User: The target is an SCP domain-containing protein from Mycobacterium: MLLGAPAVASEEPDQPLLDLINQQRAQAQPPCAPLHQNLQLQAAADQHAHDLATNGWRDNHIGSDGSTPFQRIDATGYRWKAAAENQAQNYSDQAVVTWWMNSPGHQANMLNCRYTDAGTASVSNSDGIYAVAVFAAPG
My starting design is an antibody Fv: VH: EVTLKESGPALVKPTQTLTLTCTFSGFSLSNSIVDLGWIRQPPGKALEWLANIYWNDNTLYNPSLKNRLTISKDTSKNQVVLTMTNMDPVDTATYYCAKEGQMGIDVWGQGTMVTVSS VL: DIQMTQSPSSLSASVGDRVTITCLASEDIGNLLAWYQQKPGKAPKLLIYAALLLKSGVPSRFSGSGSGTDYTLTISSLQPEDFATYYCQQYKGGLITFGGGTKVEIK

Structure prediction before any mutation:
Amino acid sequence: MLLGAPAVASEEPDQPLLDLINQQRAQAQPPCAPLHQNLQLQAAADQHAHDLATNGWRDNHIGSDGSTPFQRIDATGYRWKAAAENQAQNYSDQAVVTWWMNSPGHQANMLNCRYTDAGTASVSNSDGIYAVAVFAAPG
Amino acid sequence: EVTLKESGPALVKPTQTLTLTCTFSGFSLSNSIVDLGWIRQPPGKALEWLANIYWNDNTLYNPSLKNRLTISKDTSKNQVVLTMTNMDPVDTATYYCAKEGQMGIDVWGQGTMVTVSS
Amino acid sequence: DIQMTQSPSSLSASVGDRVTITCLASEDIGNLLAWYQQKPGKAPKLLIYAALLLKSGVPSRFSGSGSGTDYTLTISSLQPEDFATYYCQQYKGGLITFGGGTKVEIK
């Protein structure tokens, strides 16, 4: 049987980064359910990816406004009991996901089956792409 | 500005345990998502990675040295600590503390020379 | 362990020369590779990450290329300040291995 995983229908534009993350979750041992796109988490991811691309890379996940990942999620109104953030600067979404899967801290976030929702963003400038993934379980 | 400074003994006798401390400035370990590690370089030789500690407290060790290494964080002192047991003269090297970003190891300490001899 | 074979171990070149340094990985490392410059008595400095991407502030005469197991650092026009030892570094699986280094001497 050569059936691929069924595509999940979405009202939003294609989410290549989220799709790549869900491919890794499906291949994990144990496998995790796919993350569902959440527009509030996407807004948090968009804010931070744009901030990194505009104001410069910061390793510590702190926004140029001093915000933490959790404060950015809270500002959207999303209520969570668990949350995490991955960020990267690279040349493609695939390269980002490859790197995250080879970084133990980032891999743990991607393969945490506790998370059910995600928002992702990739923002380009002349230096490449700035990618952010926000993972959460609703409260 | 992020800076890293190594501290520890300059001289260690064979079989002793080495303890090195990296003090982190510019960020707080309790408030920051940063990854830290240790690399050494014997005089005139190549770099050798020893250990990393990640922001989520996971650790990873060079497999050839795993039995001799322990890395930990002391967030109250803003420090990362490496211990290496059963030191031998071949362990004579400059030891660097390093910050690993998603773009590679982008901040290095100045290094501390550790000589192992009787 | 993934071994990194770096060549040459040393070279001499004149200002203005094009210099290439290669690293061979013992298995496919998926562009999880960085290049470092180390001047005498100093800590290494990151030049290139993800095999291809230039770190901010690094001169554009430095470039990285390659894929799979074969990677190259190129200095398009060697400058006096480029004499140093260069190291490649792989980071697949979070494990880190450095190449043996290439000492570049200016004639």
How does it sit?

Reply: All structures and binding outcomes here are computer predictions, not measurements. Numbering runs sequentially along each chain, without an antibody scheme.

Heavy CDR3 lies against target Trp57, Gln89 and Trp99, while heavy CDR1 meets target Asn60 and His61, and heavy CDR2 meets target Pro104 and Asn109. The light chain covers the area around target Tyr91 and the helical residues Thr98, Trp99 and Asn102.

User: What does light L32F do?

Reply: Light Leu32, in CDR1, rests against target Thr98, Trp99 and Asn102. The substitution is predicted to impair binding relative to the start. No reliable pose emerges, but a rigid ring may be too bulky against this helix.

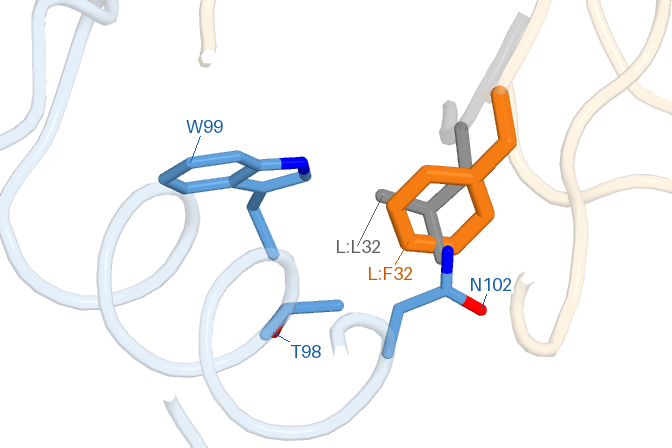
Light L32F is shown with the old side chain gray, the new one orange, and target Thr98, Trp99 and Asn102 blue. In every panel, a dashed line is a polar contact in that particular model; the text follows the consensus of the predictions, so the two can differ.

User: And heavy V34N with light L32H?

Reply: Heavy Val34, in CDR1, touches target Asn60, and light Leu32 lies on that same helix. This design comes out far behind the start in the prediction. Its placement is uncertain; making both nonpolar contacts more polar may weaken packing.

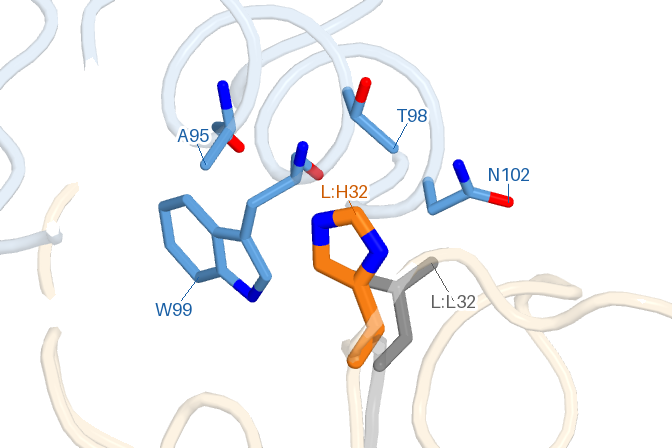
Light L32H is overlaid on the earlier pose beside target Ala95, Thr98, Trp99 and Asn102.

User: What about heavy D106G with light G93N?

Reply: Both are CDR3 positions. Heavy Asp106 sits near the likewise negative target Asp59, and light Gly93 hydrogen-bonds through its backbone to target Asn102. The pair is superior by the score and becomes the running best. Heavy Gly106 only grazes target Asp59, light Asn93 keeps the backbone bond, and heavy Trp55 gains a hydrogen bond to the target Gly105 backbone. Relief of charge repulsion is plausible, though neither substitution is tested alone.

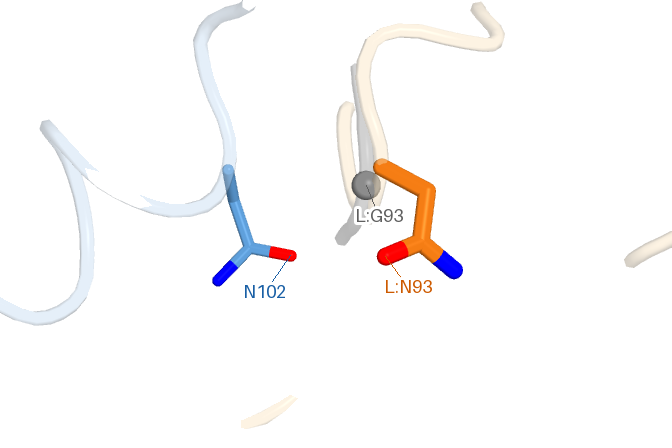
Light G93N appears beside target Asn102.

User: How does heavy I33D/W55L fare?

Reply: In the running best, heavy Ile33 in CDR1 contacts target Phe70, Ala84 and Glu85, while heavy Trp55 in CDR2 lies against and hydrogen-bonds to target Gly105 and Asn109. The design is far inferior by the score, with no dependable pose. Aspartate might repel target Glu85, and leucine lacks tryptophan's broad ring and hydrogen-bond donor.

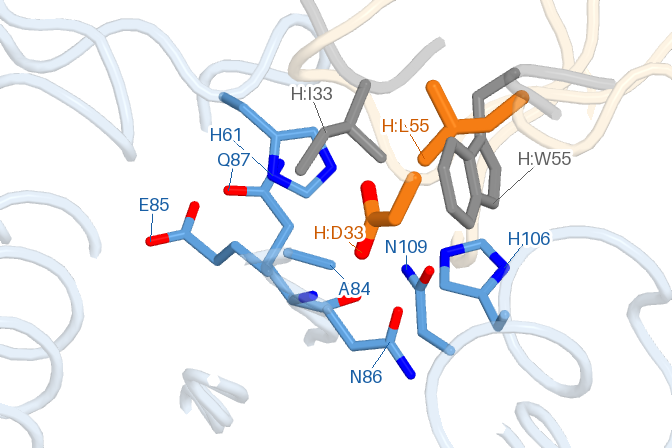
Heavy I33D/W55L is overlaid on the earlier pose near target His61, Ala84, Glu85 and Asn109.

User: And heavy E100H/Q102S/M103S?

Reply: Within heavy CDR3, Glu100 brushes target Asp59, Trp99 and Ser103, Gln102 contacts target Trp57 and Gln89, and Met103 leans on target Trp99. The prediction puts this design far behind the running best. Its contacts are unresolved, but the serines may be too short to reach the target's tryptophans.

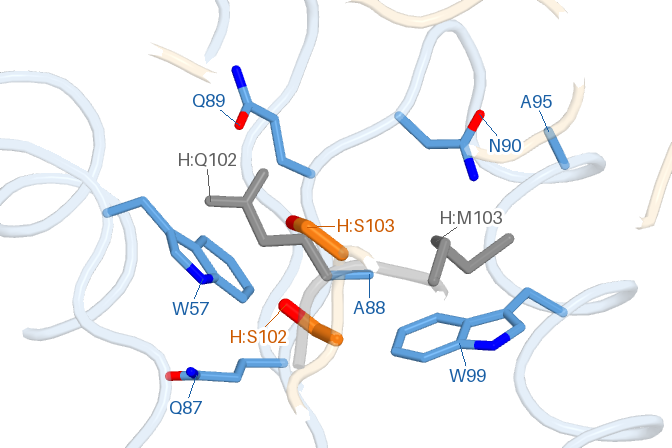
Heavy Q102S/M103S is overlaid on the earlier pose near target Trp57, Gln89 and Trp99.

User: What of heavy Q102F with light N31G?

Reply: Heavy Gln102 meets target Trp57 and Gln89, while light Asn31, in CDR1, skims target Tyr91. Together the substitutions are predicted to impair binding greatly, and no pose is trustworthy. Phenylalanine may fit poorly where a slim polar side chain sits, and glycine may loosen the light loop.

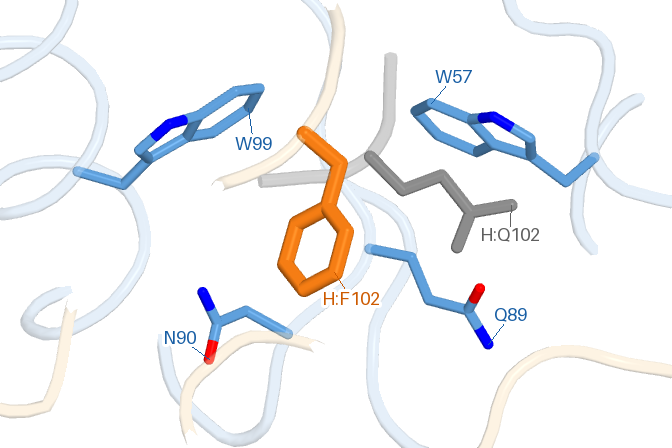
Heavy Q102F is overlaid on the earlier pose beside target Trp57, Gln89, Asn90 and Trp99.

User: And heavy Y54Q/V107Y with light L32Y?

Reply: Heavy Tyr54, in CDR2, covers target Pro104 and Gly105; heavy Val107, in CDR3, grazes target Asp59; light Leu32 contacts target Trp99 and Asn102. By the score, this is far inferior to the running best. It cannot be placed reliably. A ring at light position 32 may again crowd the helix, though the heavy substitutions could matter as much.

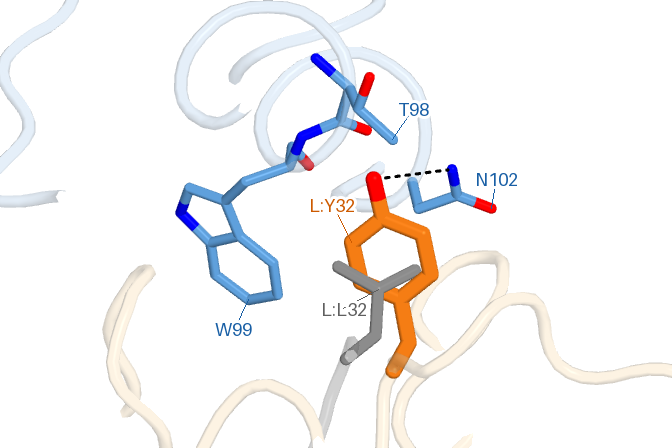
Light L32Y appears with target Thr98, Trp99 and Asn102.

User: What does heavy Y54L do alone?

Reply: It replaces the ring lying over target Pro104 and Gly105. The design comes out far behind in the prediction, without a settled pose. Aromatic rings often stack well on proline, so leucine, like glutamine before it, probably lacks the flat face this patch favors.

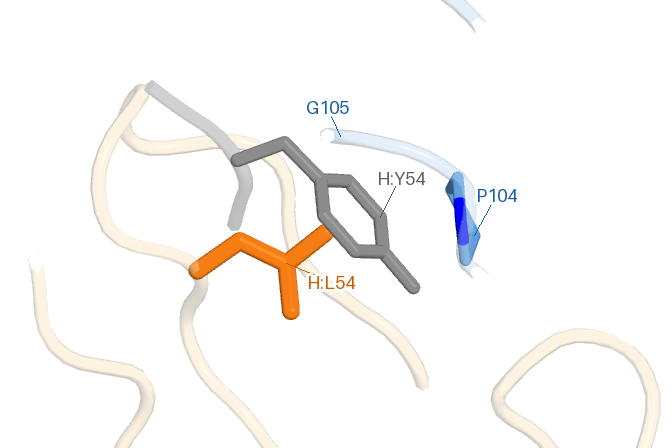
Heavy Y54L appears with target Pro104 and Gly105.

User: And heavy M103P?

Reply: Heavy Met103 rests on target Trp99. Proline is predicted to improve binding greatly, and this design becomes the running best. The tryptophan contact stays. Heavy Gly26 gains a backbone hydrogen bond to target Asn60, heavy Ile33 reaches target Pro69, and heavy Trp55 meets target Ala84 while losing its bond to target Gly105. Proline restricts the backbone, so it may hold CDR3 in a shape that suits the site.

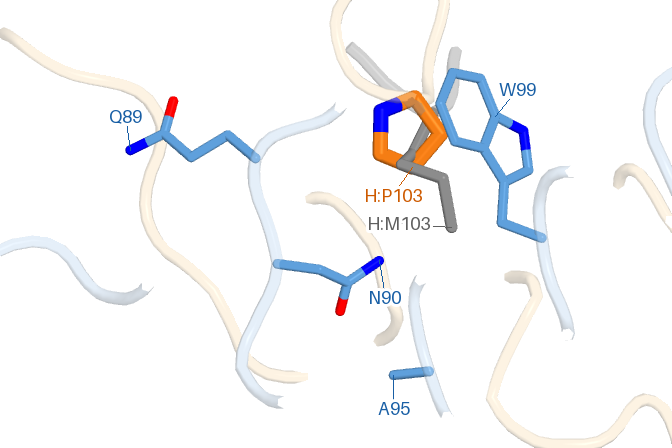
Heavy M103P appears with target Gln89, Asn90, Ala95 and Trp99.

User: How about heavy V34A with light Y91S?

Reply: Heavy Val34 now has no consistent target contact, while light Tyr91, in CDR3, presses on target Trp99. The pair is far inferior by the score. Heavy Ala34 also lacks a steady partner, and light Ser91 just brushes target Asn102. Heavy Gln102 gains contact with target Ala88 and Trp99, but heavy Glu100 loses that tryptophan and heavy Ile33 loses target Phe70 and Ala84. Smaller side chains may let the loops shift, though their separate effects are unclear.

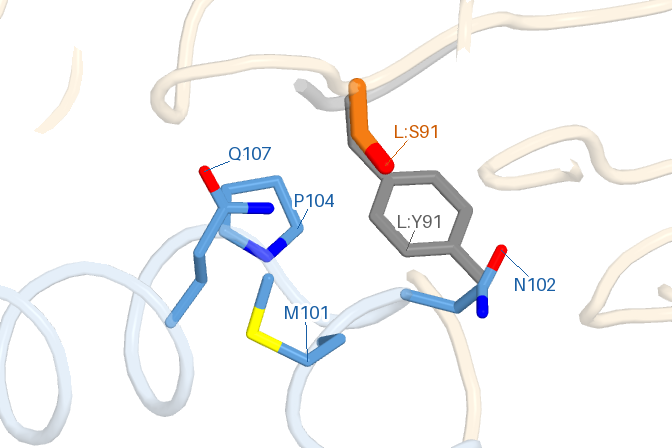
Light Y91S is shown near target Met101, Asn102, Pro104 and Gln107, with the old binder overlaid on the new pose.

User: And heavy I33D/W55S/Q102P?

Reply: Heavy Ile33 nestles among target His61, Pro69, Phe70, Ala84 and Glu85. Heavy Trp55 touches target Ala84 and hydrogen-bonds to target Asn109, and heavy Gln102 bonds to target Trp57 and Gln89. The substitutions are predicted to impair binding severely. No convincing pose results, plausibly because nonpolar packing and side-chain hydrogen bonds are disrupted together.

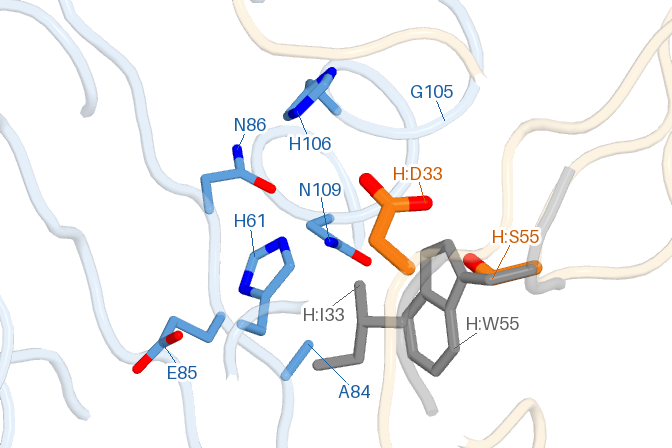
Heavy I33D/W55S is overlaid on the earlier pose near target His61, Ala84, Glu85 and Asn109.

User: What happens with heavy I33L/P103M?

Reply: Heavy Ile33 occupies that same patch, and heavy Pro103 sits on target Trp99. This design falls far behind the running best in the prediction. Heavy Leu33 adds a backbone hydrogen bond to target His61 but misses target Pro69 and Phe70, and heavy Met103 lies on target Trp57. Heavy Gln102 loses its bond to that residue, although heavy Lys99 gains a salt bridge to target Asp59. Given the earlier single substitution, removing proline probably contributes; leucine's share is unknown.

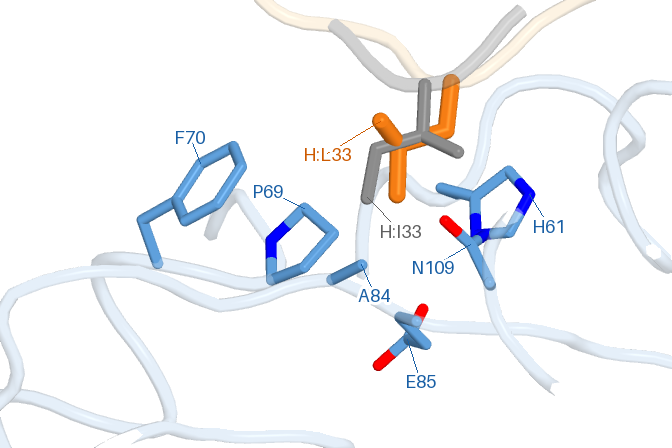
Heavy I33L appears with target His61, Pro69, Phe70, Ala84, Glu85 and Asn109.

User: And light L53M/G94D?

Reply: Light Leu53, in CDR2, contacts target Asn90 and Tyr91, while light Gly94, in CDR3, bonds backbone to backbone with target Asn102. The score ranks the design as far inferior, and its pose is uncertain. Aspartate may obstruct the close backbone approach, or flexible methionine may pack less snugly.

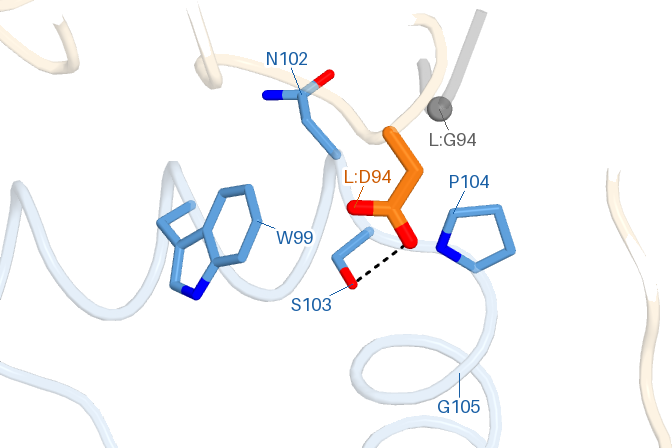
Light G94D appears with target Trp99, Asn102, Ser103, Pro104 and Gly105.

User: What about heavy E100Y/Q102F with light Y91L?

Reply: Heavy Glu100 and light Tyr91 both touch target Trp99, and heavy Gln102 hydrogen-bonds to target Trp57 and Gln89. The combination is predicted to impair binding sharply. The antibody sits differently: heavy Tyr100 meets target Pro104, and heavy Phe102 merely skims target Trp99 and Ser103. Light Leu91 contacts target Asn102 through Pro104, with a backbone bond to target Gln107. These contacts apparently cannot replace the former arrangement.

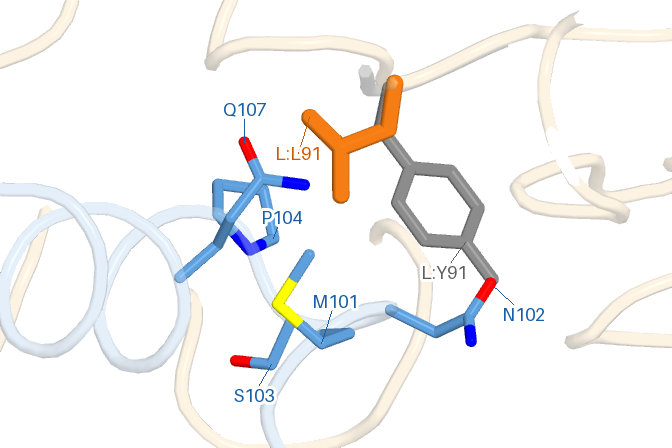
Light Y91L is shown near target Asn102, Ser103, Pro104 and Gln107, with the old binder overlaid on the new pose.

User: And light G30K/A50S/Y91S?

Reply: Light Gly30, in CDR1, has no stable contact; light Ala50, in CDR2, grazes target Asn90 and Tyr91; light Tyr91 rests on target Trp99. This design comes out ahead in the prediction and becomes the running best. Light Lys30 reaches target Thr98, light Ser50 hydrogen-bonds to target Asn90 and contacts target Tyr91, and light Ser91 only brushes target Asn102. The heavy chain loses some packing, but its Lys99 forms a salt bridge with target Asp59 and its Trp55 bonds to target Gly105 again. The added contacts may outweigh the lost ring. Light Y91S also occurs in a much poorer design, so its own effect remains unclear.

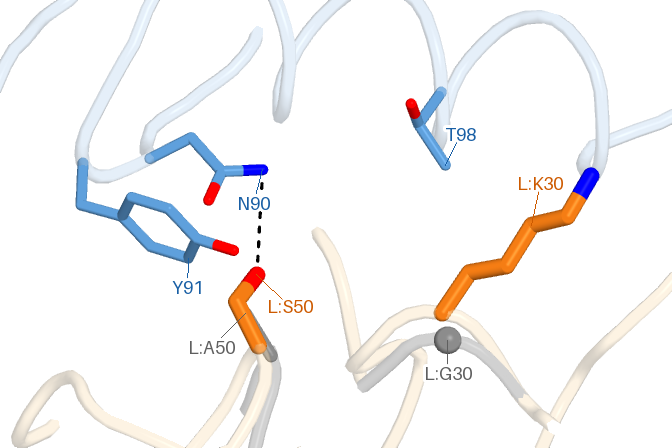
Light G30K/A50S appears with target Asn90, Tyr91 and Thr98.

User: Which design is best overall?

Reply: The one carrying heavy M103P/D106G and light G30K/A50S/Y91S/G93N is far superior to the start by the score, with a confidently modelled interface: VH: EVTLKESGPALVKPTQTLTLTCTFSGFSLSNSIVDLGWIRQPPGKALEWLANIYWNDNTLYNPSLKNRLTISKDTSKNQVVLTMTNMDPVDTATYYCAKEGQPGIGVWGQGTMVTVSS VL: DIQMTQSPSSLSASVGDRVTITCLASEDIKNLLAWYQQKPGKAPKLLIYSALLLKSGVPSRFSGSGSGTDYTLTISSLQPEDFATYYCQQSKNGLITFGGGTKVEIK

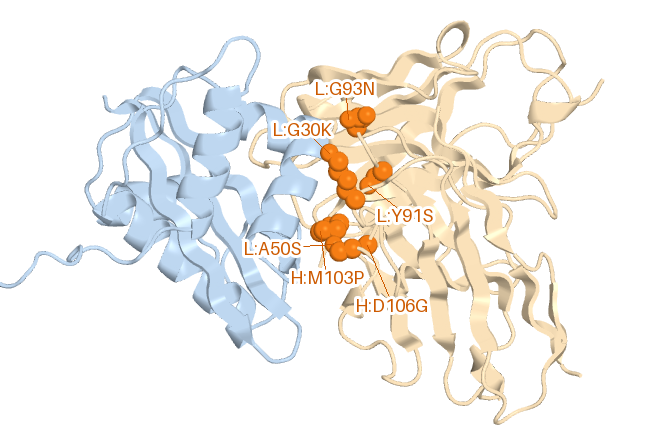
The whole complex shows the target pale blue, the binder pale orange, and side chains differing from the start as orange spheres.

User: What does this target want from a binder?

Reply: The clearest predicted preferences, from single substitutions, are proline at heavy 103 against target Trp99, tyrosine at heavy 54 over target Pro104 and Gly105, and leucine at light 32 against the target helix.

Combined substitutions give weaker evidence. On the heavy chain, the predictions favor nonpolar Ile33 by target His61 and Pro69, broad Trp55 by target Gly105 and Asn109, and Gln102 hydrogen-bonding to target Trp57 and Gln89. Near target Asp59, which pairs with heavy Lys99, they favor leaving heavy 106 uncharged. On the light chain, they favor long Lys30 by target Thr98, small polar Ser50 and nonpolar Leu53 by target Asn90 and Tyr91, and Gly94 against the target Asn102 backbone.

They disfavor rings at light 32 and losing the ring at heavy 54. More tentatively, they argue against replacing heavy Gln102 or placing aspartate at heavy 33 or light 94.